The target is a LysM peptidoglycan-binding domain-containing protein from Streptomyces.

Target sequence: MKKGDTLSGIAAAHKTTVATLVSLNGLKDPNKLAVGQKLKVAGSASKPATPSAPQYEPFPGAAFFHGGRHSPIITAMGRRLVAEGCGKYATGPGPNWTKKDQASYAAWQRKLGYSGADADGIPGKSSWDKLRVPKS

Starting binder sequence: SFFPPGFFLFLFKQLLQKYLKSKDKKKMKKKMKKFFLNSYLMFYAMRRELKKMRAEARKKGDKKKVKELEKMLLEILKEISNVKDSQEFFNSLQ

Structure prediction before any mutation:
Amino acid sequence: MKKGDTLSGIAAAHKTTVATLVSLNGLKDPNKLAVGQKLKVAGSASKPATPSAPQYEPFPGAAFFHGGRHSPIITAMGRRLVAEGCGKYATGPGPNWTKKDQASYAAWQRKLGYSGADADGIPGKSSWDKLRVPKS
Amino acid sequence: SFFPPGFFLFLFKQLLQKYLKSKDKKKMKKKMKKFFLNSYLMFYAMRRELKKMRAEARKKGDKKKVKELEKMLLEILKEISNVKDSQEFFNSLQ
């Protein structure tokens, strides 16, 4: 980072957003930049739909998704899976972790290019973050 | 494989017999729910560790170890499915 640079200027120069730079670099305060601080810019052109703050449900861990789990997080997940064309639900997504949730998530994993043991329908952090599940 | 085939199902059948013969169904139902949860947590912990080992083996280029670990991951997935099926069966008895 050069002297005089701002996050807005850097974001504009790299066709990205301040929110993306904050997220990529783990910045807690976008107004506190040190001279010589290294920044990941990713080169992505992601715009207002890119998460910038915790407006999305953080990944709760794979063990969260066991039979018997009841949570609004699972309903929110299922709605996103339906929106992505991956829903395998009969009557729509609900708050219980079921075989239909697992099948729907496996379809999402396959859509992302996962296969075999990596498309087992158990959520992982990478696929979860790409699903953009709203906070309940 | 980590377990003899049918390891979870064997334990479930033993506990199910105790439930069916029990005069205190409420106590045994609570015990069965705990058994399902503990079984899930154990298998998910094993799955997590196997995935870490697979990542390490991939980094070393050890293709034989990667293949062994992927087989073990499929076996763990089968056990998790057995817990889920048994839990659904037990719930259907209510």

All structures and binding effects described here are predicted by computation, and none has been measured.

## Mutant 1: Leu77→Tyr

Leu77, in the binder's third helix, rests against target Asp120. With tyrosine in its place, the mutant ranks far worse than the reference (the best design so far, here the starting binder). No reliable bound arrangement emerges. The longer, rigid ring may not fit the space that leucine occupies.

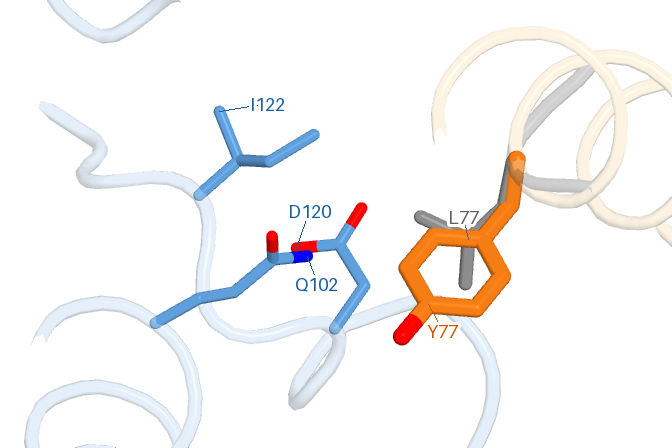
Leu77→Tyr laid onto the reference pose near target Gln102, Asp120 and Ile122, with the old side chain gray, the new one orange and target residues blue. Here and below, any dashes link polar atoms that lie close in one sampled model; the text follows the consensus of the predictions, so the two can differ.

## Mutant 2: Asp85→Glu

Asp85, also in the binder's third helix, forms a salt bridge with target Lys99. Lengthening it to glutamate is predicted to impair binding severely. The salt bridge survives, but the binder shifts, and its Met46 now meets target Leu21. The extra methylene may allow the charges to pair only in a less favorable pose.

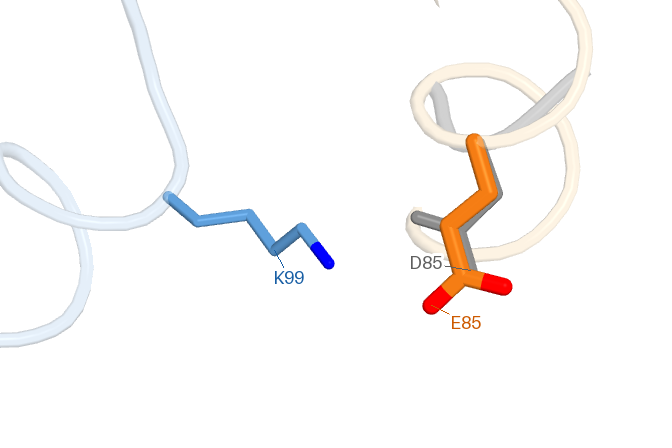
Asp85→Glu beside target Lys99, with the old binder laid onto the new pose.

## Mutant 3: Gln87→Val

Binder Gln87, in the third helix, only grazes Gly67 and Gly68 in a target loop. The valine mutant scores far below the reference, and its position on the target is uncertain. Such faint contacts hardly explain the loss. Glycines leave their backbone exposed, however, and valine has neither the reach nor the polar group to engage it.

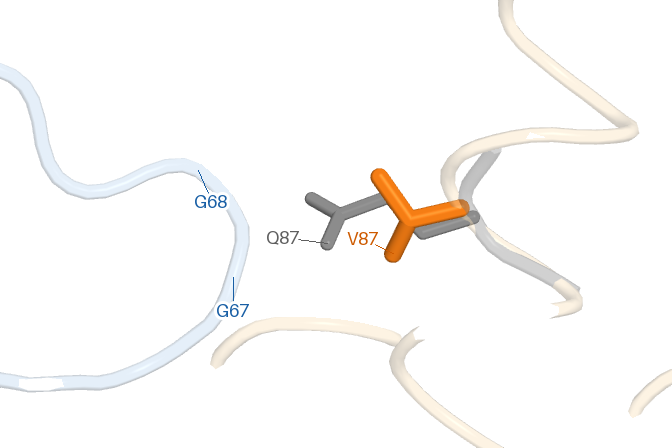
Gln87→Val laid onto the reference pose near target Gly67 and Gly68.

## Mutant 4: Arg47→Trp

From the binder's second helix, Arg47 makes a salt bridge with target Asp120 and lies against target Ile122. Tryptophan here ranks far worse, with no convincing docking. It offers nonpolar surface but no charge to pair with the aspartate, and its bulk is probably hard to accommodate.

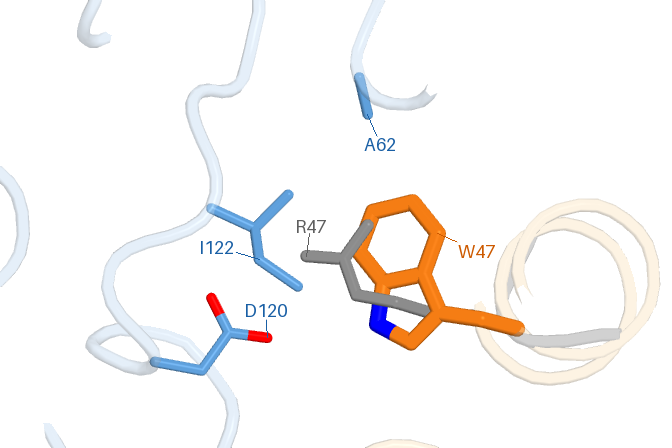
Arg47→Trp laid onto the reference pose among target Ala62, Asp120 and Ile122.

## Mutant 5: Glu88→Ala

Glu88, in the binder's third helix, makes only glancing contact with target Lys99. Trimming it to alanine is predicted to impair binding greatly and leaves the complex poorly defined. The direct contact seems too slight to account for this, but a negative charge near the lysine may help even without a salt bridge.

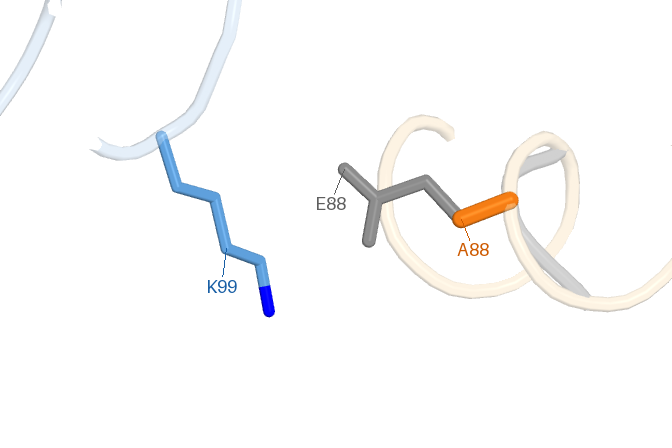
Glu88→Ala laid onto the reference pose near target Lys99.

## Mutant 6: Gln87→Ala

Binder Gln87, at the fringe of target Gly67 and Gly68, is now replaced by alanine. This mutant falls far below the reference and finds no dependable pose. Alanine is small and favors helices, so valine's branching is unlikely to be the whole explanation for the earlier result. Both replacements remove the long, amide-tipped side chain, which may be what matters.

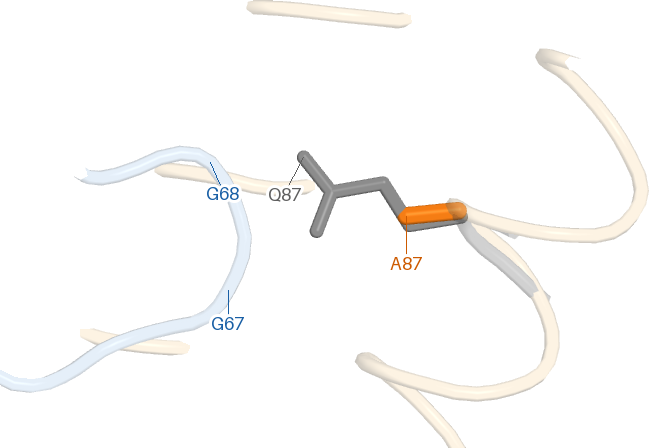
Gln87→Ala laid onto the reference pose near target Gly67 and Gly68.

## Mutant 7: Asp85→Ala

Alanine takes the place of binder Asp85, the salt-bridge partner of target Lys99. The design ranks far worse, and the prediction cannot settle on a binding mode. Losing the charge pair is a likely cause. Taken with the glutamate mutant, this suggests that both charge and length matter.

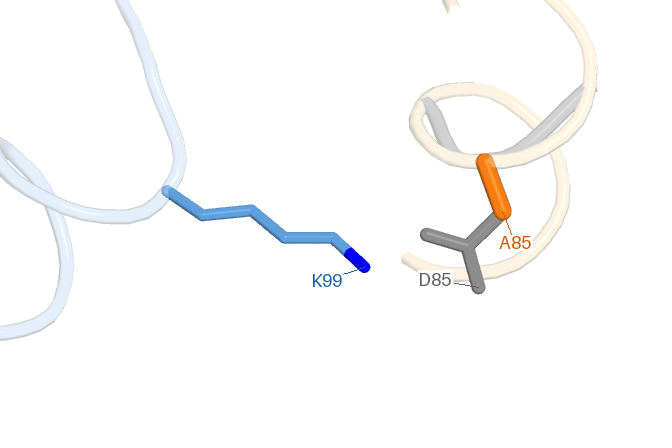
Asp85→Ala laid onto the reference pose beside target Lys99.

## Mutant 8: Tyr40→Asn

Tyr40, in the binder's second helix, lies against target His66 and Gly67 and hydrogen-bonds to the Gly67 backbone. Asparagine scores far below the reference. It still touches His66, but both interactions with Gly67 disappear. Although it can form hydrogen bonds, it is apparently too short to span this loop as tyrosine does.

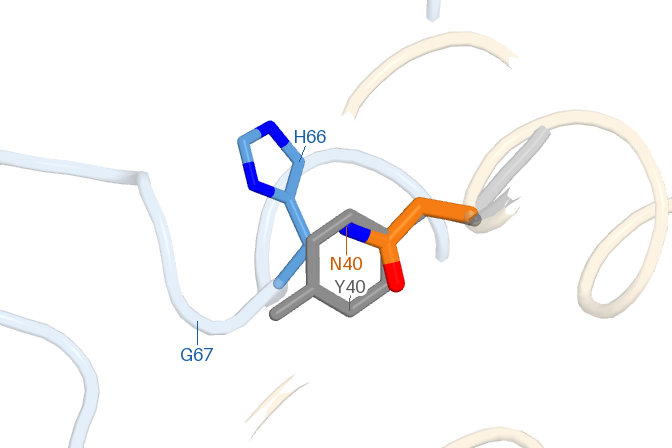
Tyr40→Asn near target His66 and Gly67, with the old binder laid onto the new pose.

## Mutant 9: Leu20→Lys

Leu20 sits in the binder's first helix and has no persistent contact with the target. The lysine mutant ranks about level with the reference and is not kept. Lysine makes no lasting contact either, which probably explains why so large a change in chemistry matters so little.

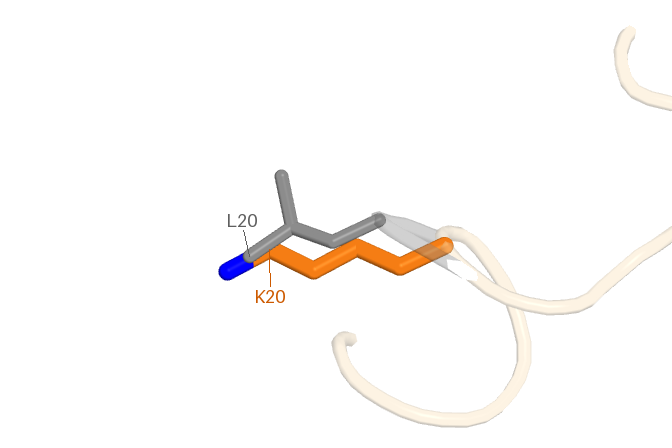
Leu20→Lys, with no target residue close enough to be drawn.

## Mutant 10: Tyr44→Arg

Tyr44, in the binder's second helix, nestles among target Ala62, Ala63, His66 and Ile122 and hydrogen-bonds to the backbone of target Phe65. Arginine is predicted to impair binding sharply, and no credible pose remains. This largely nonpolar patch probably suits a flat ring with a polar tip much better than a flexible, charged chain that is costly to strip of water.

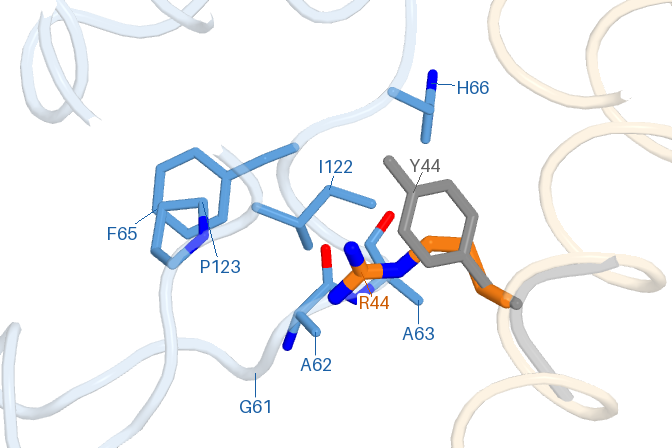
Tyr44→Arg laid onto the reference pose among target Ala62, Ala63, Phe65, His66 and Ile122.

## Mutant 11: Glu88→Asp

Binder Glu88, which brushes target Lys99, is shortened to aspartate. The mutant ranks better and becomes the reference, so Asp88 is carried forward.

Asp88 has no steady contact with the target. Elsewhere, binder Gln87 settles against target Gly67, while binder Lys84 loses its hydrogen bond to target Gln102. These contacts do not clearly explain the gain. Unlike alanine, aspartate preserves the negative charge, and its shorter chain may let the helix sit a little differently.

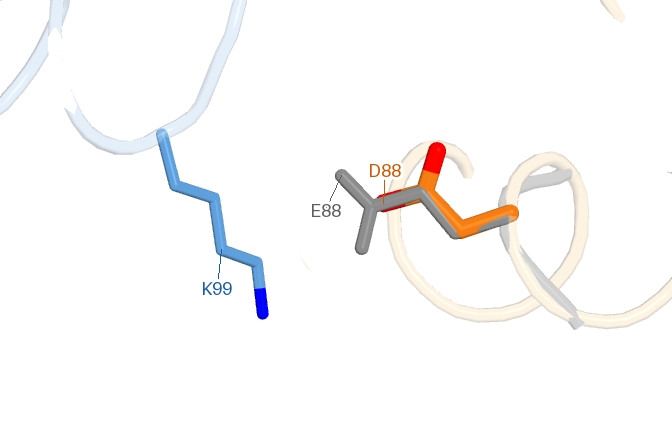
Glu88→Asp near target Lys99.

## Mutant 12: Leu73→Met

Leu73, in the binder's third helix, leans on target Ala117. Methionine leaves predicted binding essentially unchanged, and the reference stands. The new side chain only skims Ala117, while binder Leu77 gains contact with target Ile122. The two small changes in nonpolar packing may offset each other.

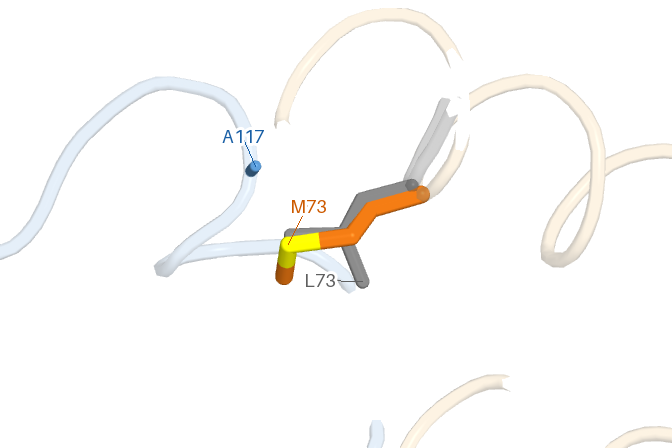
Leu73→Met beside target Ala117.

## Mutant 13: Asp85→Gln

Binder Asp85, paired with target Lys99, is exchanged for glutamine. The result scores far below the reference, with no well-defined complex. Glutamine combines the extra length of glutamate with the neutrality of alanine. All three replacements are consistent with a need for a short, negatively charged side chain.

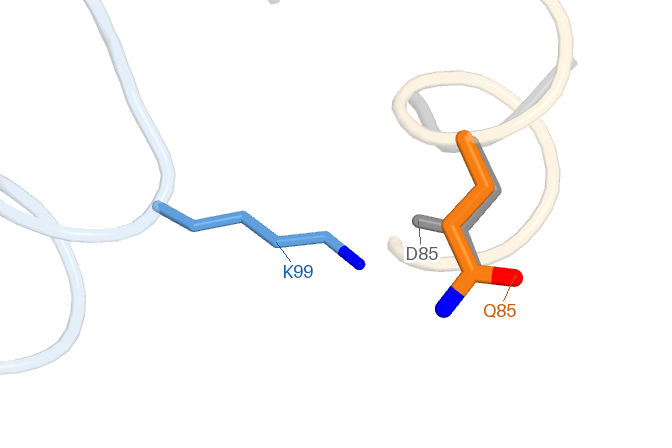
Asp85→Gln laid onto the reference pose beside target Lys99.

## Mutant 14: Arg47→Lys

Lysine replaces binder Arg47, which pairs with target Asp120 and touches target Ile122. The mutant ranks far worse and cannot be placed reliably on the target. Positive charge alone therefore seems insufficient. Arginine's long reach and flat guanidinium group, which can donate several hydrogen bonds, may provide a fit that neither lysine nor tryptophan reproduces.

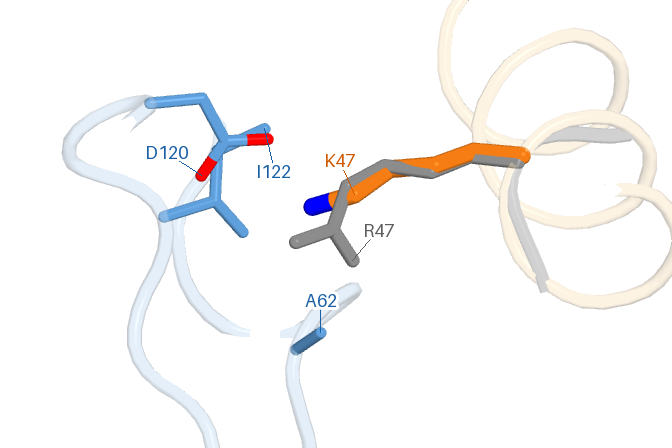
Arg47→Lys laid onto the reference pose among target Ala62, Asp120 and Ile122.

## Mutant 15: Arg58→Gln

In the current reference, Arg58 of the binder's second helix forms a salt bridge with target Asp118. The glutamine mutant scores on a par with the reference and is not adopted. Gln58 has no lasting target contact, so this bridge appears dispensable, perhaps because binder Arg54, a helical turn away, can also pair with Asp118.

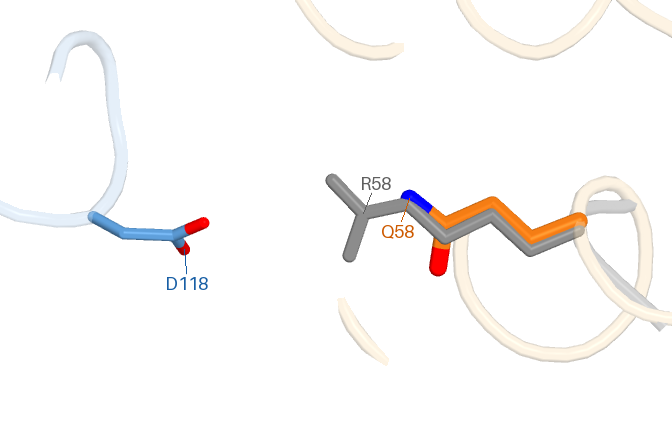
Arg58→Gln near target Asp118.

## Mutant 16: Lys84→His

Lys84, in the binder's third helix, lies against target Gly67 and Thr98 in the reference. Histidine is predicted to improve binding, and this mutant, which also carries Asp88, becomes the new reference.

His84 keeps both contacts and adds target Trp97 and Lys99. Binder Ser81 now hydrogen-bonds to Lys99 and binder Gln87 to the Gly67 backbone, although binder Leu37 loses touch with target His66. The compact ring probably fits better between the target's loops and helps its neighbors reach their partners. Removing a positive charge near Lys99 may also ease repulsion.

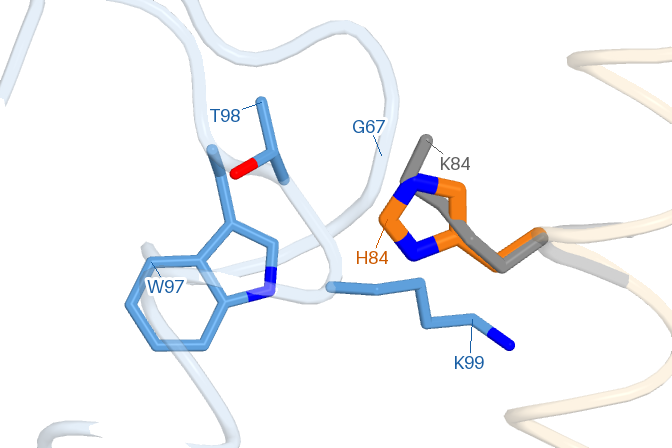
Lys84→His among target Gly67, Trp97, Thr98 and Lys99.

## Mutant 17: Tyr40→Ser

Binder Tyr40, which covers target His66 and Gly67 and hydrogen-bonds to the Gly67 backbone, becomes serine. The mutant ranks worse, so tyrosine stays. Ser40 scarcely reaches His66 and loses Gly67, while binder Leu37 regains contact with His66. As with asparagine, a small polar group seems a poor substitute for a hydroxyl held out on a ring. The penalty is smaller this time, but the references differ, so the two replacements cannot be compared directly.

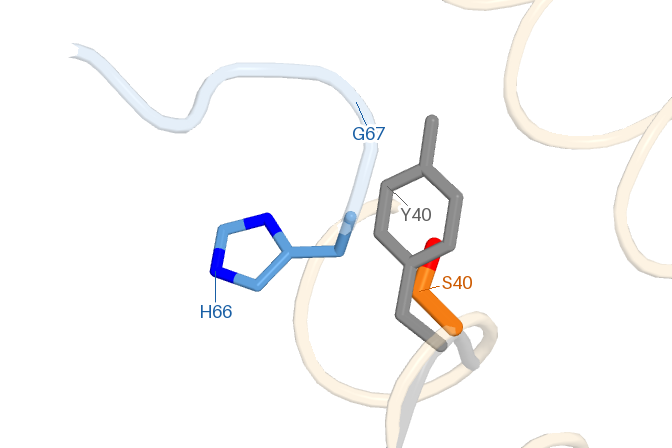
Tyr40→Ser near target His66 and Gly67.

## Mutant 18: Leu74→Phe

Leu74, in the binder's third helix, sits against target Ala117. With phenylalanine, the design ranks much the same as the reference, and leucine is retained. The ring touches target Gly116 as well as Ala117. There seems to be room for a larger side chain here, but the added contact brings no predicted benefit.

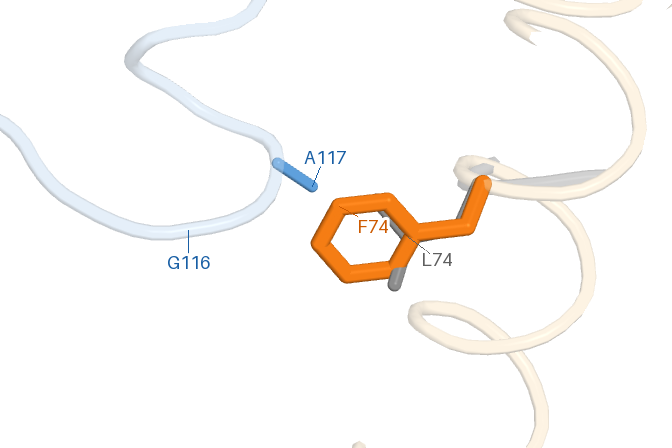
Leu74→Phe beside target Gly116 and Ala117.

## The final design

The best design overall is mutant 16, which carries Lys84→His/Glu88→Asp. It ranks far better than the starting binder, and its interface is predicted with confidence.

Final binder sequence: SFFPPGFFLFLFKQLLQKYLKSKDKKKMKKKMKKFFLNSYLMFYAMRRELKKMRAEARKKGDKKKVKELEKMLLEILKEISNVHDSQDFFNSLQ

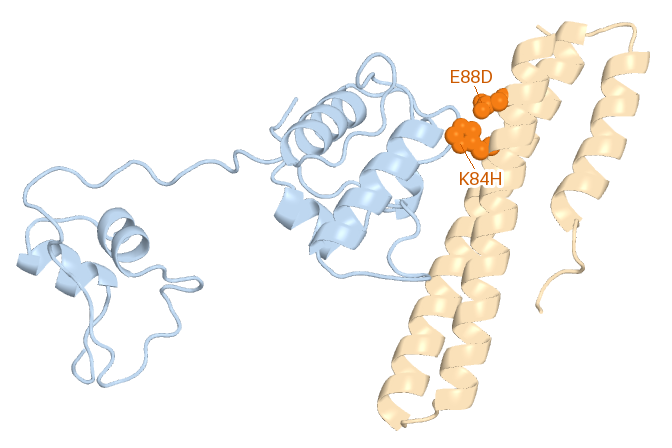
The whole final complex, with the target pale blue, the binder pale orange and the side chains that differ from the start as orange spheres.

## What the target wants from a binder

On the binder's second helix, the predictions favor tyrosines at 40 and 44, whose rings cover nonpolar surface and which hydrogen-bond to the target backbone at Gly67 and Phe65, respectively. They also favor arginine at 47, against target Asp120 and Ile122. Binder Arg54 pairs with target Asp118, though its importance is untested.

On the third helix, they favor a short acid at 85 for target Lys99, histidine at 84 between target Gly67 and the Trp97–Lys99 stretch, and glutamine at 87 for the Gly67 backbone. Binder Ser81 adds a hydrogen bond to Lys99, and aspartate is preferred at 88 despite making no steady contact. Leucine suits position 77, beside target Asp120. Positions 73 and 74, at target Ala117, tolerate the other nonpolar residues tried, and positions 20 and 58 accept a change of charge.

The predictions argue against small polar residues at 40, arginine at 44, large rings at 47 or 77, short nonpolar residues at 87, and loss of the acid at 85 or 88. Keeping the charge is no guarantee, since lysine at 47 and glutamate at 85 both rank far worse. At these positions the target appears to recognize length and shape as well as charge.